Researcher: The target is a blue (type 1) copper domain-containing protein from Pseudomonadota.

Target sequence: MSRQDSRKGRAPVLALLLALAPMASTAWAAEHEVQILKYTFTPGELTIKPGDTVTWLNVEKRVSHSVLFIATGEESERFFPGEQWSRTFDQAGRFDYRCGPHPEMKGAVIVAP

Starting nanobody: EVQLVESGGGVVQPGGSLRLSCAASGFTSSDHADYWYRQAAGIERELIASIDSGSRIFYVDSVKGRFTISRDNSENTMYLQMNSLRAEDTGLYYCARGEVERYGGGILYKRNAAYWGQGTLVTVSS

This is the structural model for those sequences.
Amino acid sequence: MSRQDSRKGRAPVLALLLALAPMASTAWAAEHEVQILKYTFTPGELTIKPGDTVTWLNVEKRVSHSVLFIATGEESERFFPGEQWSRTFDQAGRFDYRCGPHPEMKGAVIVAP
Amino acid sequence: EVQLVESGGGVVQPGGSLRLSCAASGFTSSDHADYWYRQAAGIERELIASIDSGSRIFYVDSVKGRFTISRDNSENTMYLQMNSLRAEDTGLYYCARGEVERYGGGILYKRNAAYWGQGTLVTVSS
């Protein structure tokens, strides 16, 4: 009887606690929203981590917009009210952008390591 | 024929939880996005969350941290787990499916989803 209790003392409960320590690193691939209203990106500057996704949501009534990254010239298609465009940013850096048809509309995504 | 069917709506007190389901049938495999929309009385439908065929997920800020979208491909079913419900979450909840298009290093999600469910009512009241 007492020899069987030594097996219980090996802390099988601690092994269960490790299995239940679910630091679910959820991957926190966080999603961020930039709203487009009245010819303005809000927020105008957005800081994110590598692997995060940014979604631009057009909440205008009638006007389409795009996201044009200034350094590369890459541009989303025009997207209309109620539409969204999203992009995942894997590289650290500053990504300045503007609306293609409305060059006064400016913003930036800052990807901080 | 293709079909989207929502279920799981009901009446719940503030702070409560509900889990909505959207069962898809008759669809062929495609590059697509699935959406949850809601419509409160007197307001246009609003997007609240999406998940695409590549498992990319988006939430609007008003539900982020409270709602969780997920999908079970073996059951062709999308879910919305709604926690910490508030009175302003009251409305008719729709699921929808549409195509996605790749532009400029990103993914365009068209509002004109090709397919819509009938809606399931969520009422948050004391």

Modeller: All structures and outcomes here are computed predictions rather than measurements, and real binding may differ.

Researcher: The first round is G105→N, at a CDR3 glycine that grazes target E74, W85 and R87. In which direction does it push predicted binding?

Modeller: Nowhere much, so the starting design remains the parent. The asparagine rests against target R87, while binder Y103 loses its backbone hydrogen bond to target W85. The two effects may cancel.

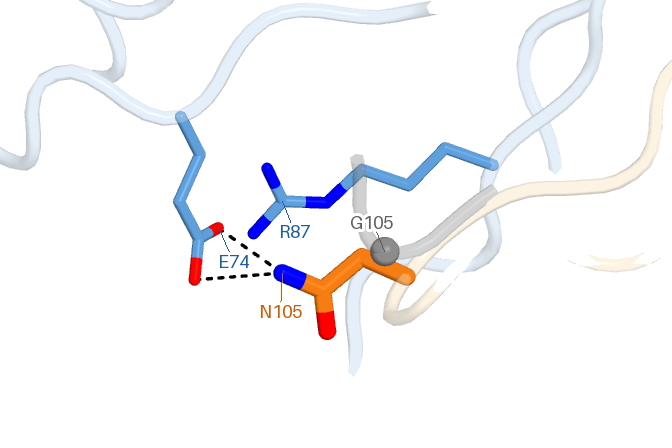
G105→N near target E74 and R87, with the old side chain gray, the new one orange and target residues blue. The close-ups each come from a single predicted structure, whose polar contacts are dashed; only those that persist from model to model count as bonds in the text.

Researcher: In CDR3, E101 has no stable contact, and L108 lies against target E77 and F79. Quick check on E101→R + L108→T: gain, loss, or wash?

Modeller: A predicted gain, making this the parent. R101 forms a salt bridge with target E77, and T108 hydrogen-bonds to that glutamate but gives up F79. Replacing a negative charge with a positive one beside an acid plausibly helps, though neither substitution is tested alone.

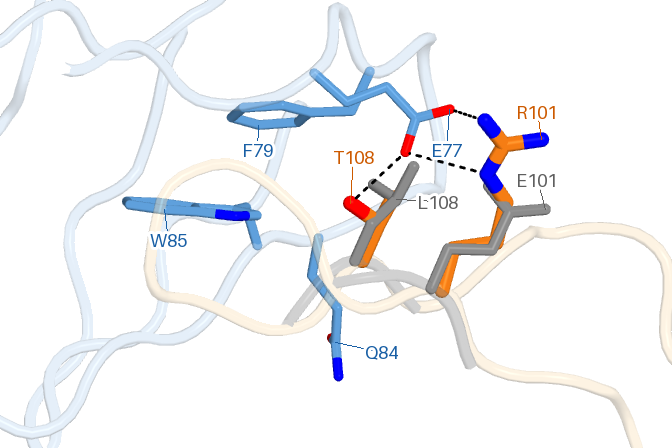
E101→R + L108→T near target E77, F79, Q84 and W85.

Researcher: Binder G106 brushes target W85, S86 and R87. Does G106→H reduce the expected affinity?

Modeller: Yes, sharply. The binder no longer has a reliable placement. There may be too little room for a ring against this target strand, or the loop may need glycine's flexibility.

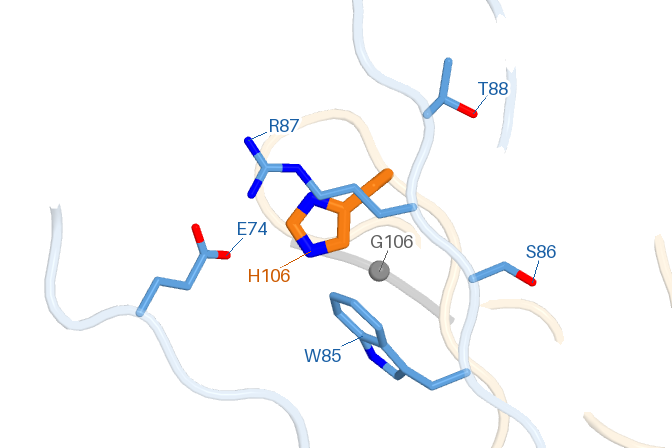
G106→H near target W85, S86 and R87.

Researcher: Binder Y109 leans on target Q84, and their backbones share a hydrogen bond. Which way does Y109→A move predicted binding?

Modeller: Far downward, with no dependable pose. Alanine can still make backbone bonds, so the loss suggests that the tyrosine side chain itself matters, perhaps by bracing that pairing.

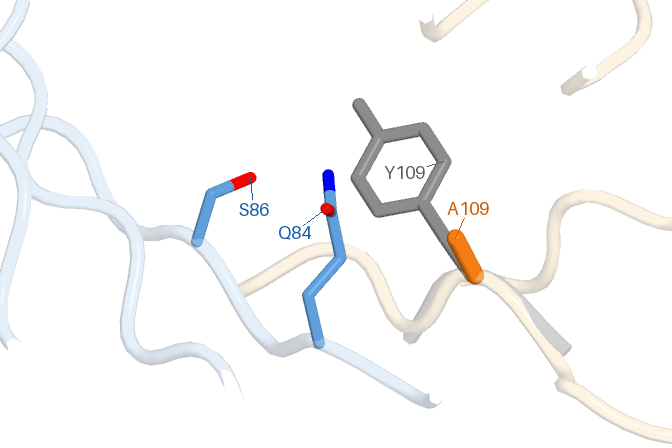
Y109→A near target Q84 and S86.

Researcher: G105→Q + G106→V replaces two glycines that skim the target around W85 and R87. Gain, loss, or wash?

Modeller: A large predicted loss, and the docking becomes uncertain. Branched valine at 106 is a suspect, given the histidine result, but glutamine could contribute.

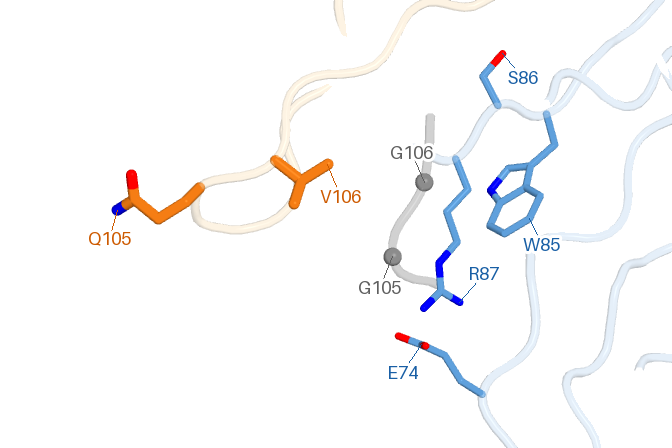
G105→Q + G106→V overlaid on the parent's pose, near target E74, W85, S86 and R87.

Researcher: Binder Y109 pairs with target Q84, while K110 forms salt bridges to target E77 and E83. Does Y109→N + K110→Q lower modelled affinity?

Modeller: Yes, greatly. No trustworthy pose emerges. The pair removes both an aromatic ring and a positive charge facing two acids, and either could be costly.

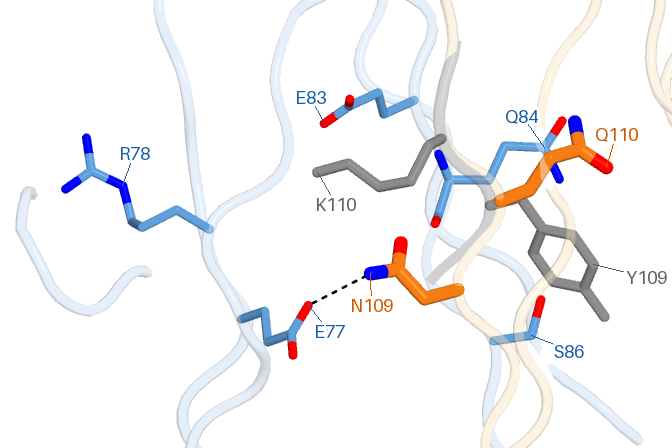
Y109→N + K110→Q near target E77, E83 and Q84.

Researcher: R101→I + G106→S changes the arginine paired with target E77 and the glycine beside target S86. Where does predicted binding go?

Modeller: Steeply down, leaving the contacts unresolved. Isoleucine cannot form the salt bridge, and even serine may be too much at 106, but their effects can't be separated.

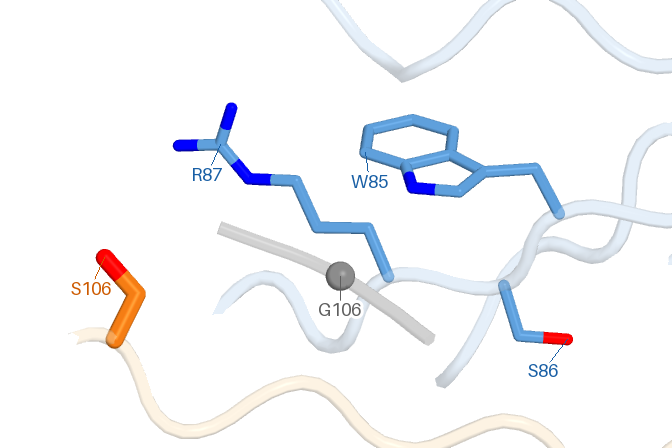
G106→S overlaid on the parent's pose, near target W85, S86 and R87.

Researcher: Binder I107 pairs backbones with target S86, and T108 hydrogen-bonds to target E77. Is I107→D + T108→M a gain, a loss, or a wash?

Modeller: A heavy predicted loss, without a clear binding position. Aspartate brings negative charge toward an acidic surface and is a poor strand former, while methionine lacks threonine's hydroxyl. Either might be responsible.

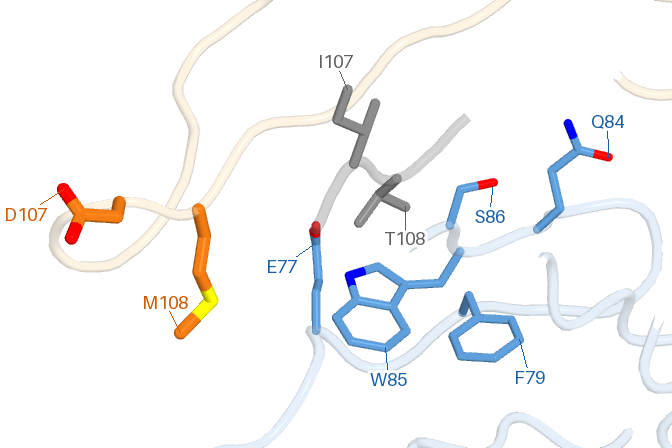
I107→D + T108→M overlaid on the parent's pose, near target E77, F79 and S86.

Researcher: Binder Y103 touches target S76 and E77 and makes a backbone hydrogen bond to W85. Binder K110 bridges target E77 and E83. Does Y103→K + K110→E weaken predicted binding?

Modeller: Yes, severely, and no convincing complex forms. Glutamate at 110 would probably repel both acids, and losing the tyrosine's packing may add to that.

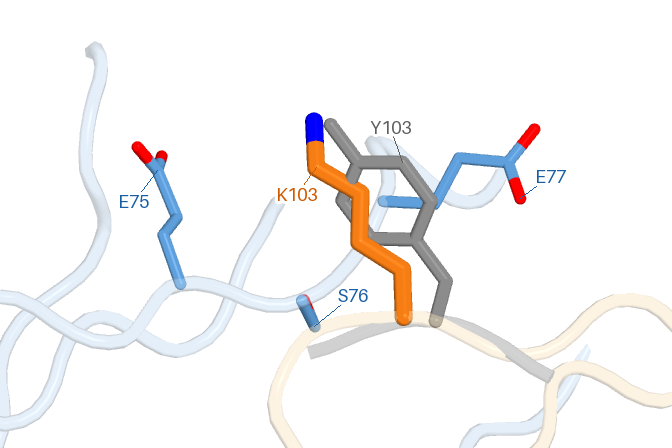
Y103→K near target E75, S76 and E77.

Researcher: Binder R111 hydrogen-bonds to the backbone of target P81 and lies along E83. In which direction does R111→G push expected binding?

Modeller: Strongly downward, with the placement in doubt. Glycine has no side chain to make those contacts and may also loosen the loop.

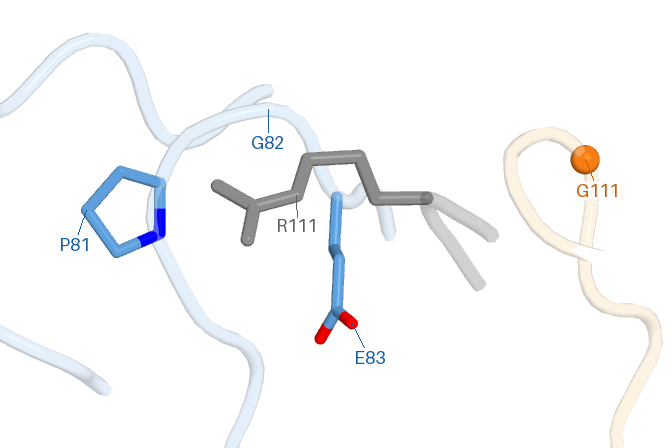
R111→G overlaid on the parent's pose, near target P81, G82 and E83.

Researcher: Binder G104 lightly touches target E74 through S76, W85 and R87, and I107 pairs with target S86. G104→R + I107→W: gain, loss, or wash?

Modeller: A major predicted loss, with no settled pose. Two bulky side chains could crowd the loop away from the target strand, though one might suffice.

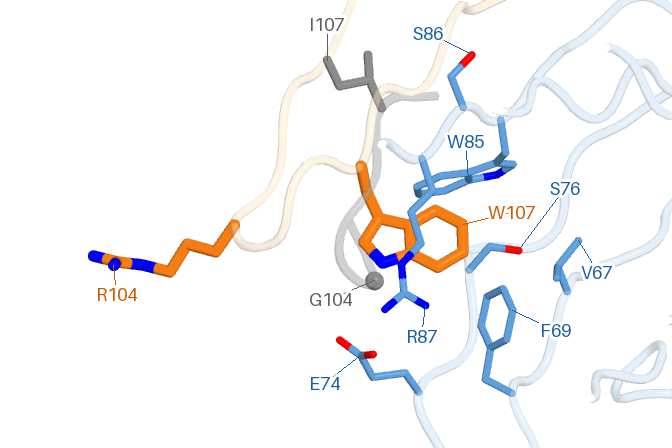
G104→R + I107→W near target E74, W85, S86 and R87.

Researcher: In CDR2, F58 sits against target E33, T55 and Q84. Does F58→H + I107→T, which also changes the partner of target S86, reduce predicted affinity?

Modeller: Yes, it does. H58 holds no lasting contact, while T107 keeps the backbone bond and binder R56 gains a hydrogen bond to target T55. Lost phenylalanine packing is a plausible cause, but threonine isn't cleared.

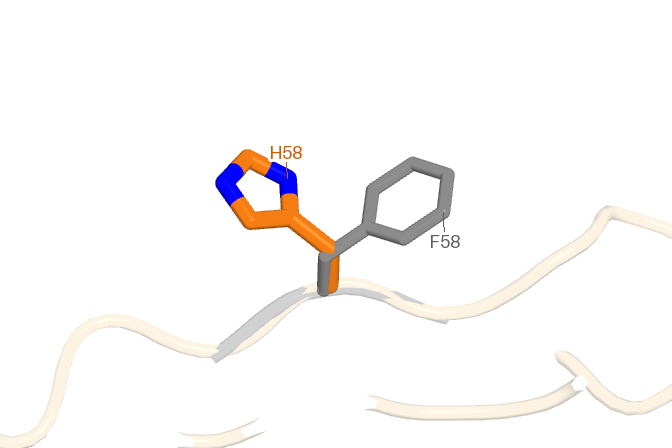
F58→H with the parent overlaid on the new pose and no target residue close enough to draw.

Researcher: F58→Y + I107→G alters the same two residues, with the same starting contacts. Which way does modelled binding move?

Modeller: A long way down, and the interface can't be read reliably. Glycine may make the paired backbone too flexible, or tyrosine's hydroxyl may fit poorly in this parent.

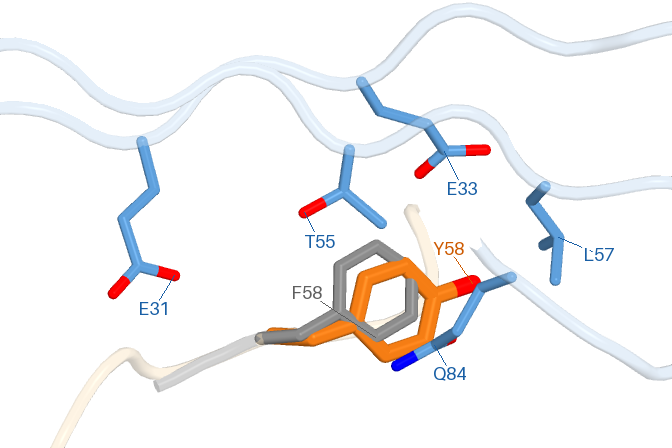
F58→Y overlaid on the parent's pose, near target E33, T55 and Q84.

Researcher: G104→L + G105→R replaces two glycines in glancing contact with target E74, W85 and R87. Gain, loss, or wash?

Modeller: A large predicted loss, with no credible docking. Position 105 has accepted asparagine, so crowding at 104 seems likelier, although it isn't isolated.

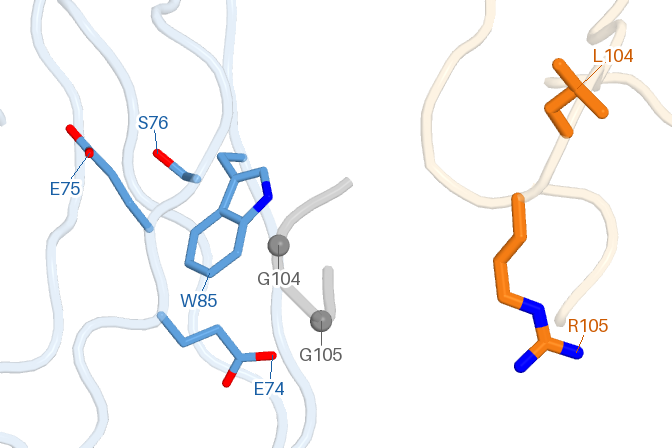
G104→L + G105→R overlaid on the parent's pose, near target E74, E75, S76 and W85.

Researcher: In CDR1, A33 makes no consistent contact, while CDR3's T108 hydrogen-bonds to target E77. Does A33→L + T108→L reduce expected affinity?

Modeller: No, it raises it, and this becomes the parent. L33 meets target Q84, and the restored L108 covers target E77, F79 and W85. Binder D52 also gains a hydrogen bond to target Q84, and binder R56 reaches target E33. Broader nonpolar packing probably helps, through either leucine or both.

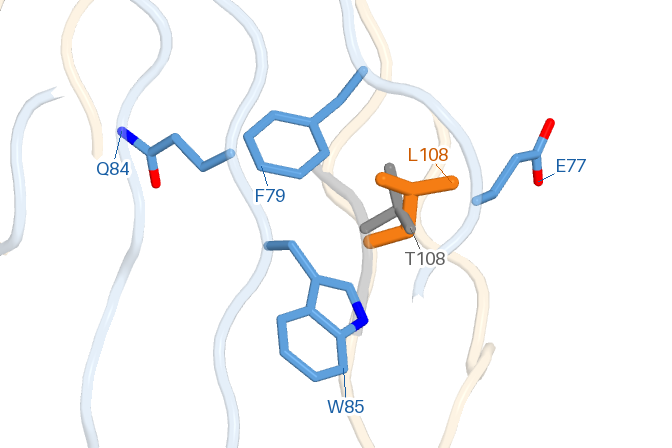
T108→L near target E77, F79, Q84 and W85.

Researcher: In this parent, G105 makes a backbone hydrogen bond to target E74. In which direction does G105→N push predicted binding here?

Modeller: Upward, and it is carried forward. N105 hydrogen-bonds to target E74 and rests on R87, although binder Y103 again loses its bond to target W85. The asparagine lacks that E74 bond in the first round, which may explain why its value depends on the parent.

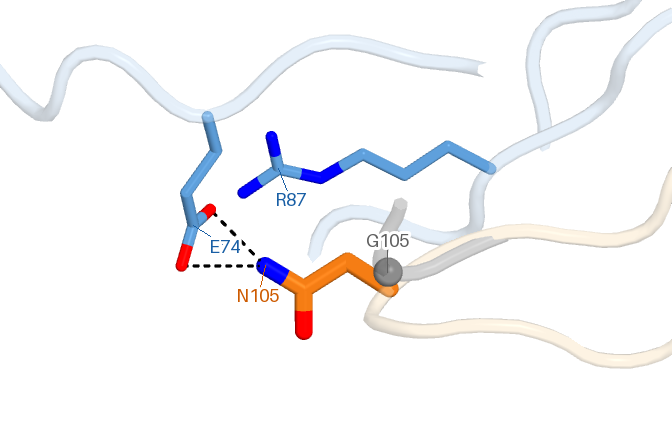
G105→N near target E74 and R87.

Researcher: In CDR2, D52 touches and hydrogen-bonds to target Q84. Quick check on D52→L: gain, loss, or wash?

Modeller: A large predicted loss. Leucine still touches Q84 but cannot make the bond, and binder L33 and R56 lose their packing against target Q84 and E33, respectively. The aspartate's bond seems to hold this whole patch in position.

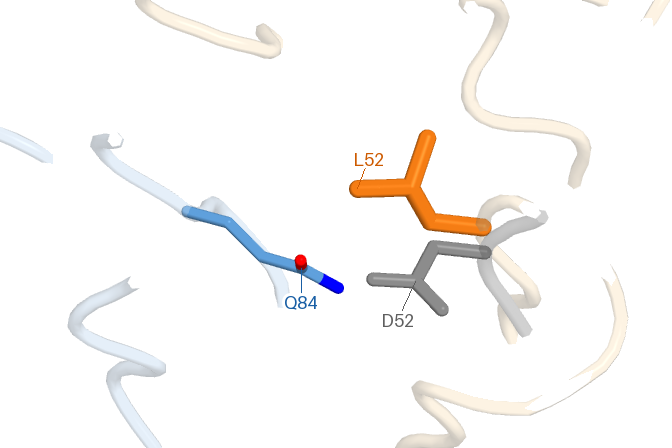
D52→L near target Q84.

Researcher: Binder F58 now lies against target V59, P81 and G82, and N105 contacts target E74 and R87. Does F58→Y + N105→R lower modelled affinity?

Modeller: No, it stays about level, so the parent is kept. Y58 adds a hydrogen bond to the backbone of target E60. R105 forms a salt bridge with target E74 but sits near positively charged R87, and that repulsion may offset the new bonds.

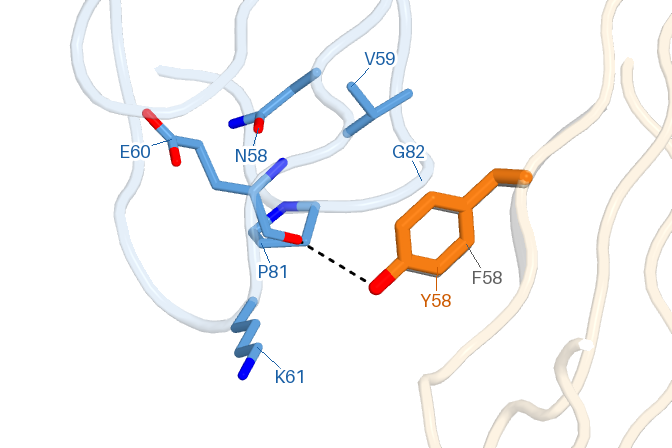
F58→Y near target V59, E60, P81 and G82.

Researcher: Binder N112 only just reaches target E83. Where does N112→R send predicted binding?

Modeller: Sharply downward, with no reliable pose. The contacts don't explain this, since a nearby acid would seem to suit arginine.

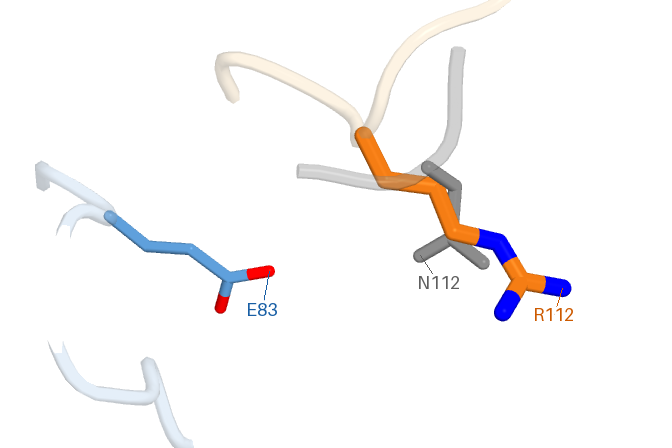
N112→R overlaid on the parent's pose, near target E83.

Researcher: Which design comes out best overall?

Modeller: The one carrying A33→L + E101→R + G105→N. It is predicted to bind far better than the start, with moderate confidence in its interface.

Its sequence: EVQLVESGGGVVQPGGSLRLSCAASGFTSSDHLDYWYRQAAGIERELIASIDSGSRIFYVDSVKGRFTISRDNSENTMYLQMNSLRAEDTGLYYCARGEVRRYGNGILYKRNAAYWGQGTLVTVSS

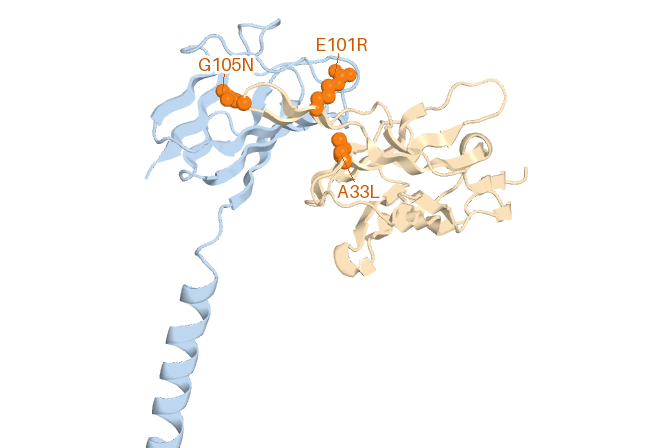
The final complex, with the target pale blue, the binder pale orange and side chains that differ from the start as orange spheres.

Researcher: What does this target want from a binder?

Modeller: The predictions favor a CDR3 that runs along the target strand, with binder 107 and 109 pairing backbones with target S86 and Q84. They favor keeping isoleucine at 107 and tyrosine at 109, with leucine at 108 against target F79 and W85. Positive side chains at binder 101, 110 and 111 suit the acidic patch at target E77 and E83, while asparagine at 105 can fit between target E74 and R87.

Outside CDR3, the preferred design surrounds target Q84 with a hydrogen-bonding aspartate at 52 and a leucine at 33, and keeps an aromatic ring at 58. Binder R56 adds salt bridges to target E31 and E33, as binder D61 does to target K61.

The predictions argue against replacing binder G106, trimming Y109 or R111, making 52 nonpolar, or putting arginine at 112. Bulk at 104 and acids at 107 or 110 also look unfavorable, though that evidence comes only from paired substitutions.